The target was a RimI-like enzyme from Micrococcaceae, annotated as an acetylase of ribosomal protein S18. Its site combined helices bearing charged and nonpolar side chains, largely hydrophobic strands, and the surrounding loops. All structures and binding outcomes described here came from prediction, and none was measured.

The target sequence was: MNSPLMMRPPHAGEAARLARVHTTSWKQAYQGVLPDRFWDAEALTDRVRMWSEVIADQEHRSCARVAELNGNIIGVAMVADPRDDDVEAETELLLIYLLAEHYGSGAADALLTDLLGEASASLWVLKSNQRAQAFYRKHGFAPDGEEIDLGGGRSSSALAGICEIRMTRPSRAAEQEH

The starting design, a 63-residue minibinder, was: MIDLKELIEELKDIMNNADATEEEIKEIKKKILEALEELKKTDKKAFFKLLVAYMFEGLSFNL

Folding the sequences together gives this model.
């Protein structure tokens, strides 16, 4: 019997599995765009350390969800208080990662809905990632006009011209009152 | 006292700079890890902010 797709907080002992999903999904999405150091052995080790800290603290663990299918973690998402001072949102979608073989399965939709509910939210996404932007628009997000060049405006940077944009959505409850 | 905003900006500057040396990358990672150890004991909110910034290696975007 196949287990249904399940959304749950990460369990103790799952830091290495989460780090692998995080690193694999980044490589799948950004290979050829970002430097390979973002998915090398040291990056994976750093992510294991960081996911261990998230899982060890109940408050932070409660802000994360894994998507589990047939006993396998196939995706992860996390929210936090907004990092930006200039955004009027209750929360920020810090990350949502899914292994590419599960794109279009509904797993990312389930992760986002479980974590955000009806809350207002912000996120950052690569300007060139039209698939992700279409997904966020489906969930009520729109660009708010903020954009950052990852090269910091320096033409000599290998990241020059790689831009991220901020997207935001209003609270569904507040939207209905108008 | 740890200036969280300044530290995160330093992380971004180094990790987003194609000309950053391995020594510069090692130095900022050491600085971040030392700050994380201190903040874990003294300011859990700042700890989590810095942890998230380090998890993204200074980048701020989603999938």
């Amino acid at each position: 019997m196949n287990s249904p797709l399940m959304m749950r907080p990460p369990h103790a002992g799952e830091a290495a599995r989460l780090a692998r999903v995080h690193t694999t999904s980044w490589k799948q999405a950004y290979q050829g765009v970002l430097p390979d150091r973002f998915w090398d052995a040291e990056a994976l080790t750093d992510r294991v350390r960081m996911w261990s800290e998230v899982i060890a603290d109940q408050e932070h663990r409660s802000c994360a969800r894994v998507a589990e299918l047939n006993g396998n973690i196939i995706g992860v998402a996390m929210v936090a208080d907004p990092r930006d001072d200039d955004v009027e949102a209750e929360t920020e979608l810090l990350l949502i990662y899914l292994l590419a073989e599960h794109y279009g399965s509904g797993a990312a939709d389930a992760l986002l809905t479980d974590l955000l509910g009806e809350a207002s939210a912000s996120l950052w996404v690569l300007k060139s990632n039209q698939r992700a932007q279409a997904f966020y628009r489906k969930h009520g997000f729109a660009p708010d006009g903020e954009e950052i060049d990852l090269g910091g405006g320096r033409s000599s940077s290998a990241l020059a011209g790689i831009c991220e944009i901020r997207m935001t959505r209003p609270s569904r409850a507040a939207e209905q009152e108008h | 006292m740890i200036d969280l905003k300044e530290l995160i900006e330093e992380l971004k500057d180094i990790m987003n700079n194609a000309d950053a040396t391995e020594e510069e990358i090692k130095e900022i990672k050491k600085k971040i890890l030392e700050a994380l150890e201190e903040l874990k004991k003294t300011d859990k909110k700042a700890f989590f902010k810095l942890l998230v910034a380090y998890m993204f290696e200074g980048l701020s975007f989603n999938l």

The binder's second and third helices lay against the target's helical face around D46, M50 and E53, while its C-terminal loop reached the strands around L95 and W124. Each mutant was made from the current lead, initially the starting design, and compared with it.

L59M was evaluated for its effect on predicted binding, and the call was neutral. In the binder's terminal loop, leucine had rested against target W26, L34 and F38. Methionine kept these partners and also reached target L159, suggesting that either hydrophobic chain could cover the patch. The current lead retained leucine.

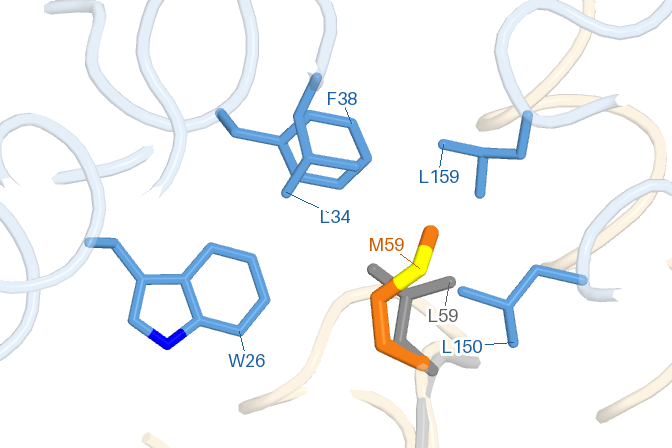
L59M is shown with the old side chain in gray, the new one in orange, and target W26, L34, F38, L150 and L159 in blue. Each close-up shows one of several predicted models, with close polar atoms joined by dashes; only those that persist from model to model count as bonds in the text.

Swapped into the current lead, the F61Y change did not appreciably alter computed binding. This loop phenylalanine had nestled among target Y30, L34, W124, V125, L126 and L150, with a backbone hydrogen bond to E164. Tyrosine merely grazed target R83, and binder L63 lost its contacts with target I96 and N129. The contacts did not explain why such a rearrangement cost so little. Phenylalanine stayed.

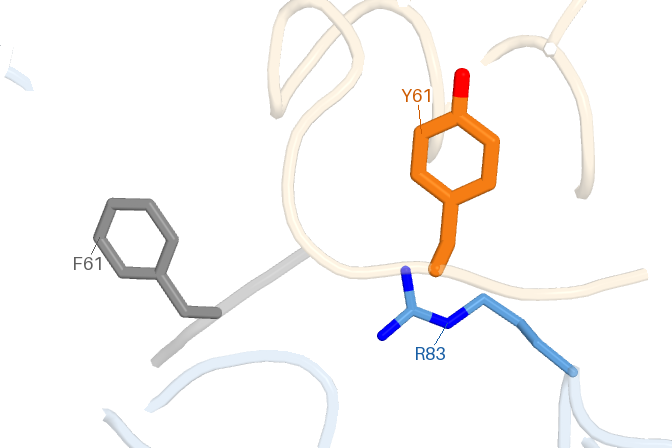
F61Y is shown near target R83, with the old binder superimposed on the new pose.

The outcome of L51N with M55I was a predicted loss of binding. In the binder's third helix, L51 had touched target M50 and E53, whereas asparagine hydrogen-bonded to target R49. Binder M55 had reached target H22, M50 and W51, whereas isoleucine met D46, R47 and M50. A polar group beside M50 or withdrawal from the aromatic rings could have been responsible. The pair was discarded despite a new salt bridge from binder K45 to target D81.

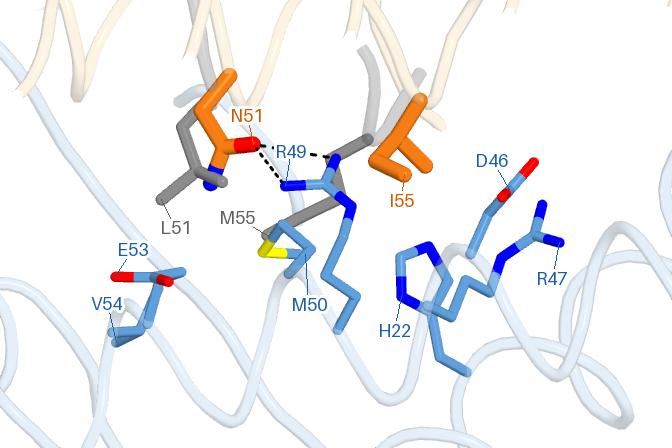
L51N and M55I are shown with target H22, D46, R47, R49, M50 and E53.

The next change was A18L, and modelled binding stayed about the same. Both alanine and leucine, in the loop after the binder's first helix, touched target A158. The larger side chain found no further partner and was not adopted.

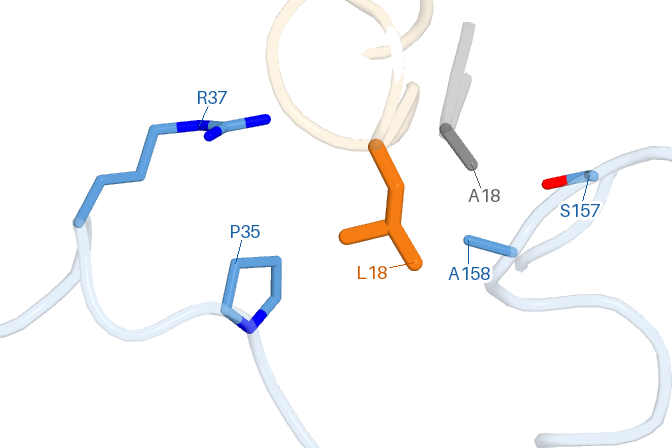
A18L is shown beside target P35, R37, S157 and A158.

K29S and F48D were evaluated together, and the prediction was strongly unfavorable. K29, in the binder's second helix, had formed salt bridges with target E42 and D46, while F48, in the third, had lain against target H60 and M78. The mutant could not be placed reliably on the target, so its contacts were unknown. Removing both a complementary charge and an aromatic surface plausibly caused the decline, although their shares could not be separated. Neither change was kept.

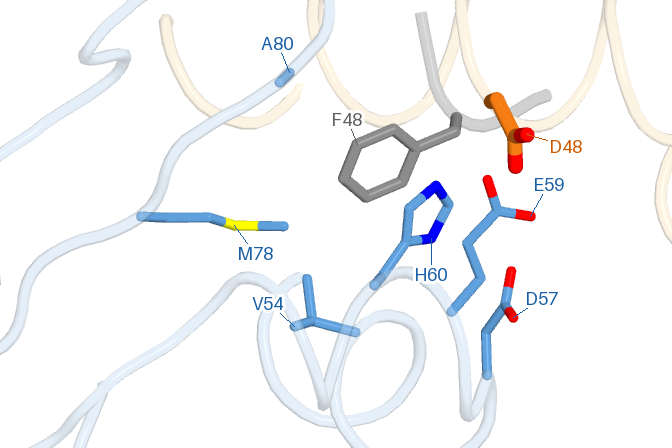
The F48D position is shown with target V54, D57, E59, H60, M78 and A80.

Introduced into the current lead, F48W and Y54F boosted predicted binding. Both lay in the third helix. Tryptophan kept the contact with target H60 and exchanged M78 for V54. Phenylalanine remained against target D46 and M50 but gave up tyrosine's hydrogen bond to D46. Binder L63 also gained target S25 and lost I96. The broader indole may have fitted better, or the hydroxyl may not have repaid the cost of leaving water, but neither change was tested alone. Both were carried forward.

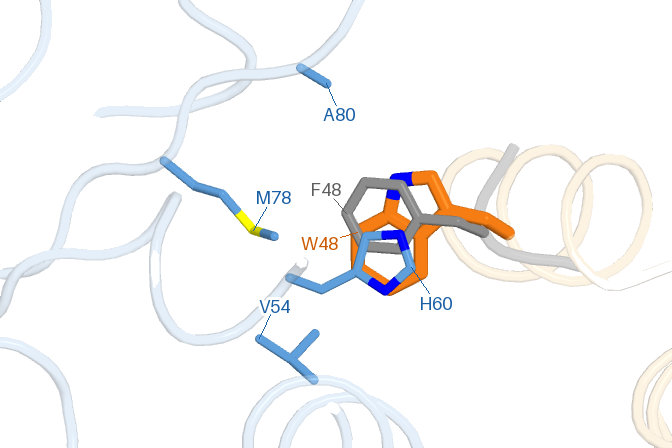
F48W is shown among target V54, H60, M78 and A80.

The outcome of E57D was no real change in computed binding. At the start of the binder's terminal loop, glutamate touched target F38 and formed a salt bridge with R47, but also lay near the negative charge of target D46. The shorter aspartate reproduced this mixture of attraction and repulsion, and was not taken up.

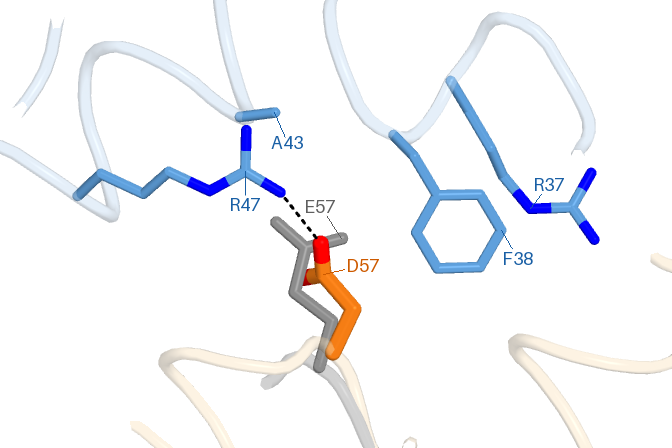
E57D is shown with target R37, F38, A43 and R47.

The binder was next given L63I, and predicted binding held level. Either isomer at the C-terminus lay against target S25, W26, Y30 and Y97, while the backbone hydrogen bond moved from target Y136 to N129. This largely aromatic surface seemed indifferent to where the side chain branched. Leucine remained.

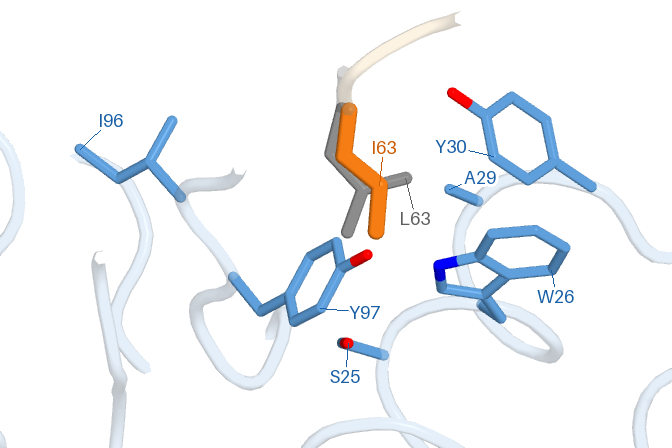
L63I is shown with target S25, W26, A29, Y30, I96 and Y97.

N62V was assessed, and its modelled effect on binding was neutral. The loop asparagine had hydrogen-bonded to the backbone of target L93 and I96 and touched L95. Valine instead made nonpolar contacts with target L93, L94, L95, L123 and Y136, preserving the main-chain bonds to Y30 and W124. Added packing may have offset the lost polar bonds. The current lead was unchanged.

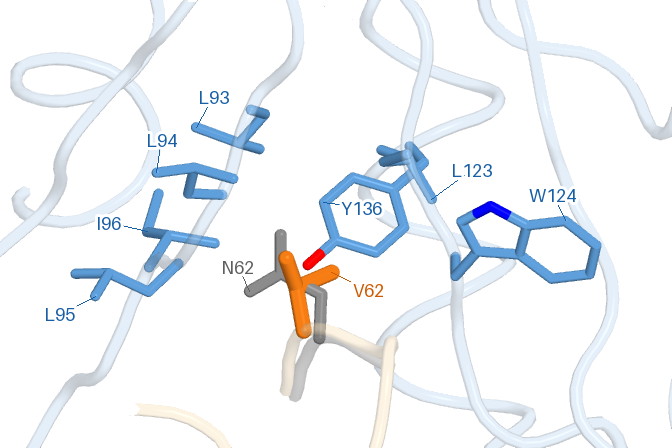
N62V is shown among target L93, L94, L95, I96, L123, W124 and Y136.

Placed in the current lead, F56Q left expected binding much as it was. At the end of the third helix, phenylalanine had leaned on target L94 and L95, whereas glutamine hydrogen-bonded to the backbone of L94. The strand offered both nonpolar side chains and an accessible peptide group, apparently making the exchange an even one. Phenylalanine was retained.

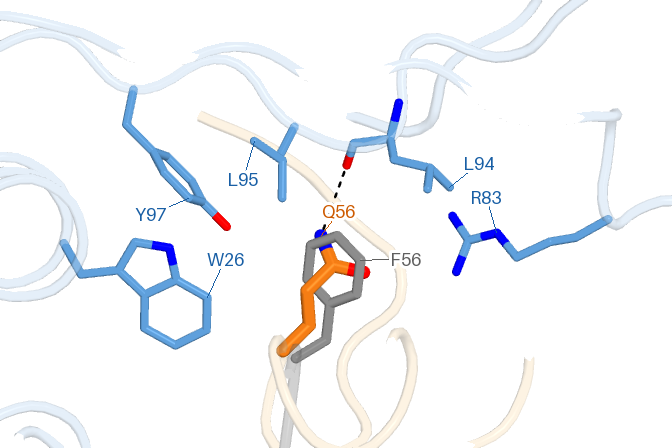
F56Q is shown with target W26, R83, L94, L95 and Y97.

The outcome of L51K with E57H was a large loss of predicted binding. Lysine kept leucine's contacts with target M50 and E53 and formed a salt bridge with E53, but binder K40 and F47 both lost their hold on that glutamate. Histidine still touched target F38, shedding both the repulsion from D46 and the salt bridge to R47. Lysine may simply have displaced existing partners while bringing charge beside a methionine, although the fault could not be assigned to one change. Both were dropped.

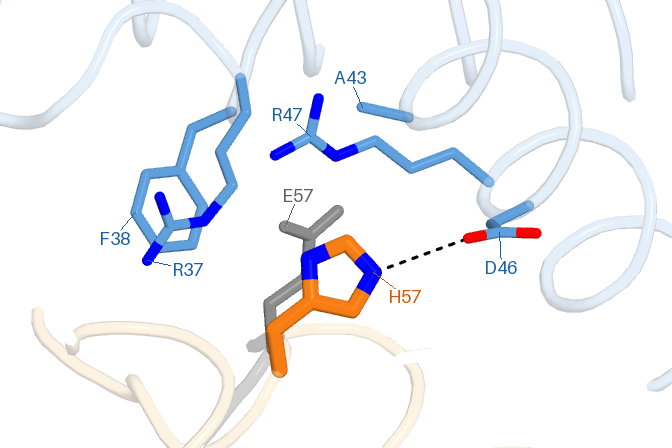
E57H is shown with target R37, F38, A43, D46 and R47.

N62M and L63H were then made together, and computed binding showed little difference. Methionine touched target Y30 and gave up asparagine's bonds to the strands. Histidine left the aromatic surface occupied by leucine and hydrogen-bonded to the backbone of target L93, L94 and W124. The terminal residue thus appeared to take over its neighbor's role. The pair was not carried forward.

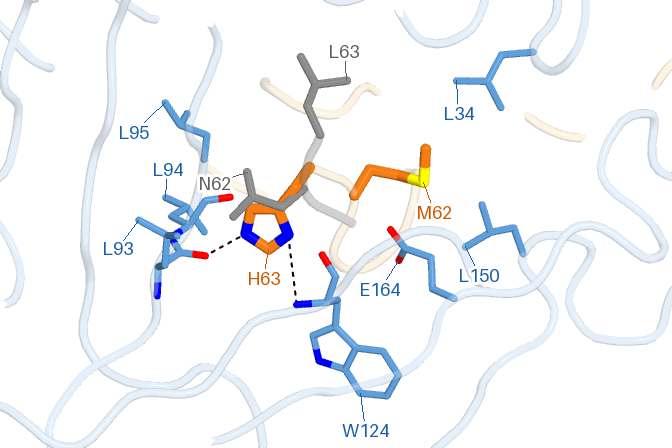
N62M and L63H are shown with target L34, L93, L94, L95, W124, L150 and E164.

N16Q was evaluated, and the prediction was neutral. In the binder's first helix, both amide residues touched target L159 and used their main chain to bond with target S157 and A158. Such bonds would be expected to tolerate an extra methylene in the side chain. Asparagine stayed.

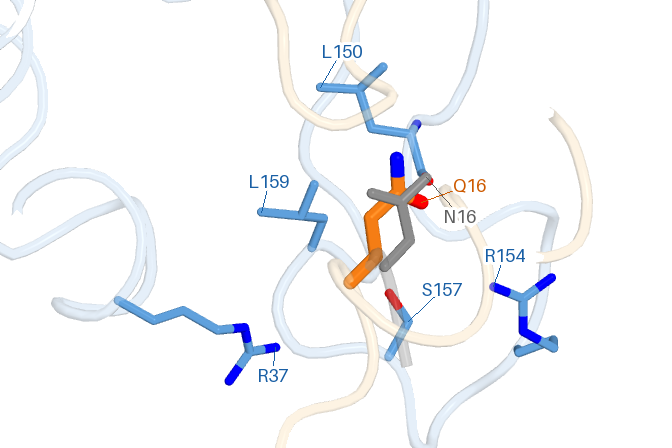
N16Q is shown near target R37, L150, R154, S157 and L159.

Swapped into the current lead, E57Y strengthened modelled binding. Tyrosine gave up glutamate's salt bridge to target R47 but kept F38, spread onto A43 and D46, and hydrogen-bonded to D46. Elsewhere, binder F56 gained target W26, and binder A18 lost target A158. The benefit probably came from replacing a repelled charge with a ring and a hydrogen-bond donor, since aspartate had preserved the repulsion and histidine, in its paired mutant, had made neither new contact at this position. This mutant became the current lead.

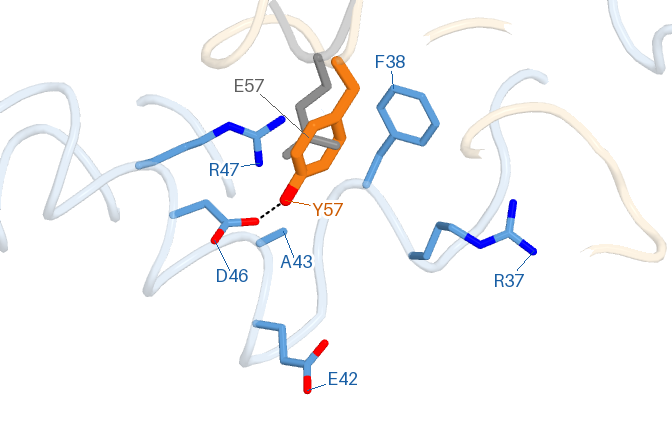
E57Y is shown with target R37, F38, E42, A43, D46 and R47.

The outcome of L51V was a gain in predicted binding. Valine kept leucine's contact with target M50 and relinquished E53. Around it, binder L36 gained contact with target M50, the backbone of binder M55 bonded to target R47, and binder F56 reached target H22. Binder F56 and F61 lost target L94 and L34, respectively. A compact nonpolar residue may have let the helices settle better, without the polarity of asparagine or the length and charge of lysine. Valine was carried forward.

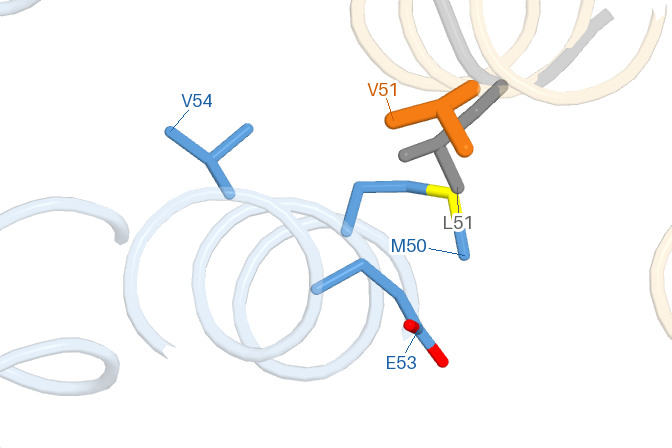
L51V is shown beside target M50, E53 and V54.

The change V52E was made in the third helix, and expected binding was essentially unaltered. Glutamate touched target L94 as valine had, presumably through its methylene groups, and binder F56 and F61 regained target L94 and L34. The new charge formed no salt bridge, and valine was kept.

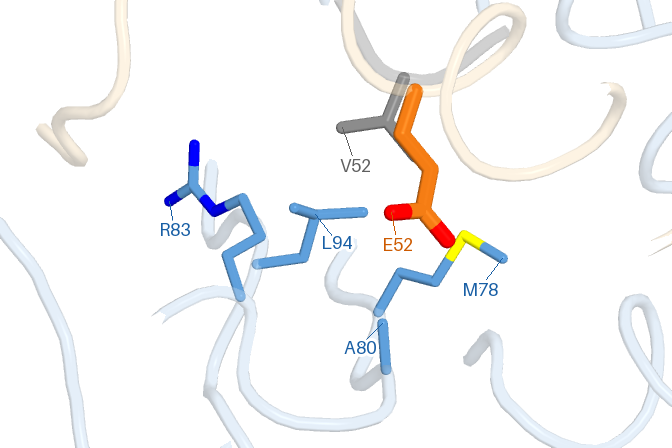
V52E is shown with target M78, A80, R83 and L94.

The best design overall carried F48W, L51V, Y54F and E57Y, and was predicted to bind far better than the start. Its sequence was: MIDLKELIEELKDIMNNADATEEEIKEIKKKILEALEELKKTDKKAFWKLVVAFMFYGLSFNL

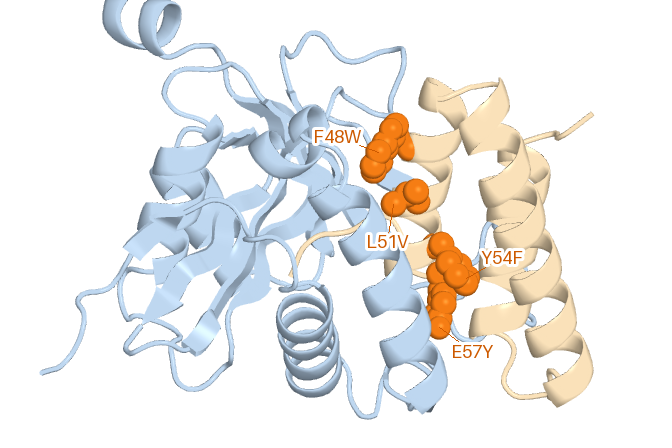
The whole final complex is shown with the target in pale blue, the binder in pale orange, and side chains that differ from the start as orange spheres.

On the target's helical face, the predictions favored nonpolar side chains of suitable size, bordered by complementary charges. In the binder, this meant a compact valine at 51 against target M50, a methionine at 55 reaching target H22 and W51, and the aromatic pair W48 and F54, supported only in combination. At binder position 57, they favored tyrosine, able to cover target F38 and bond to D46, over either acid. Binder K29 and K40 supplied positive charge opposite target E42, D46 and E53.

The binder's terminal loop completed the modelled interface with hydrophobic residues at 59, 61 and 63 and hydrogen bonds from S60 and N62, although the changes tried from 59 onward were all tolerated without gain. The combinations to avoid, on these predictions, were those that put a polar or charged residue at 51 while altering 55 or 57, or that removed both the positive charge at 29 and the aromatic ring at 48.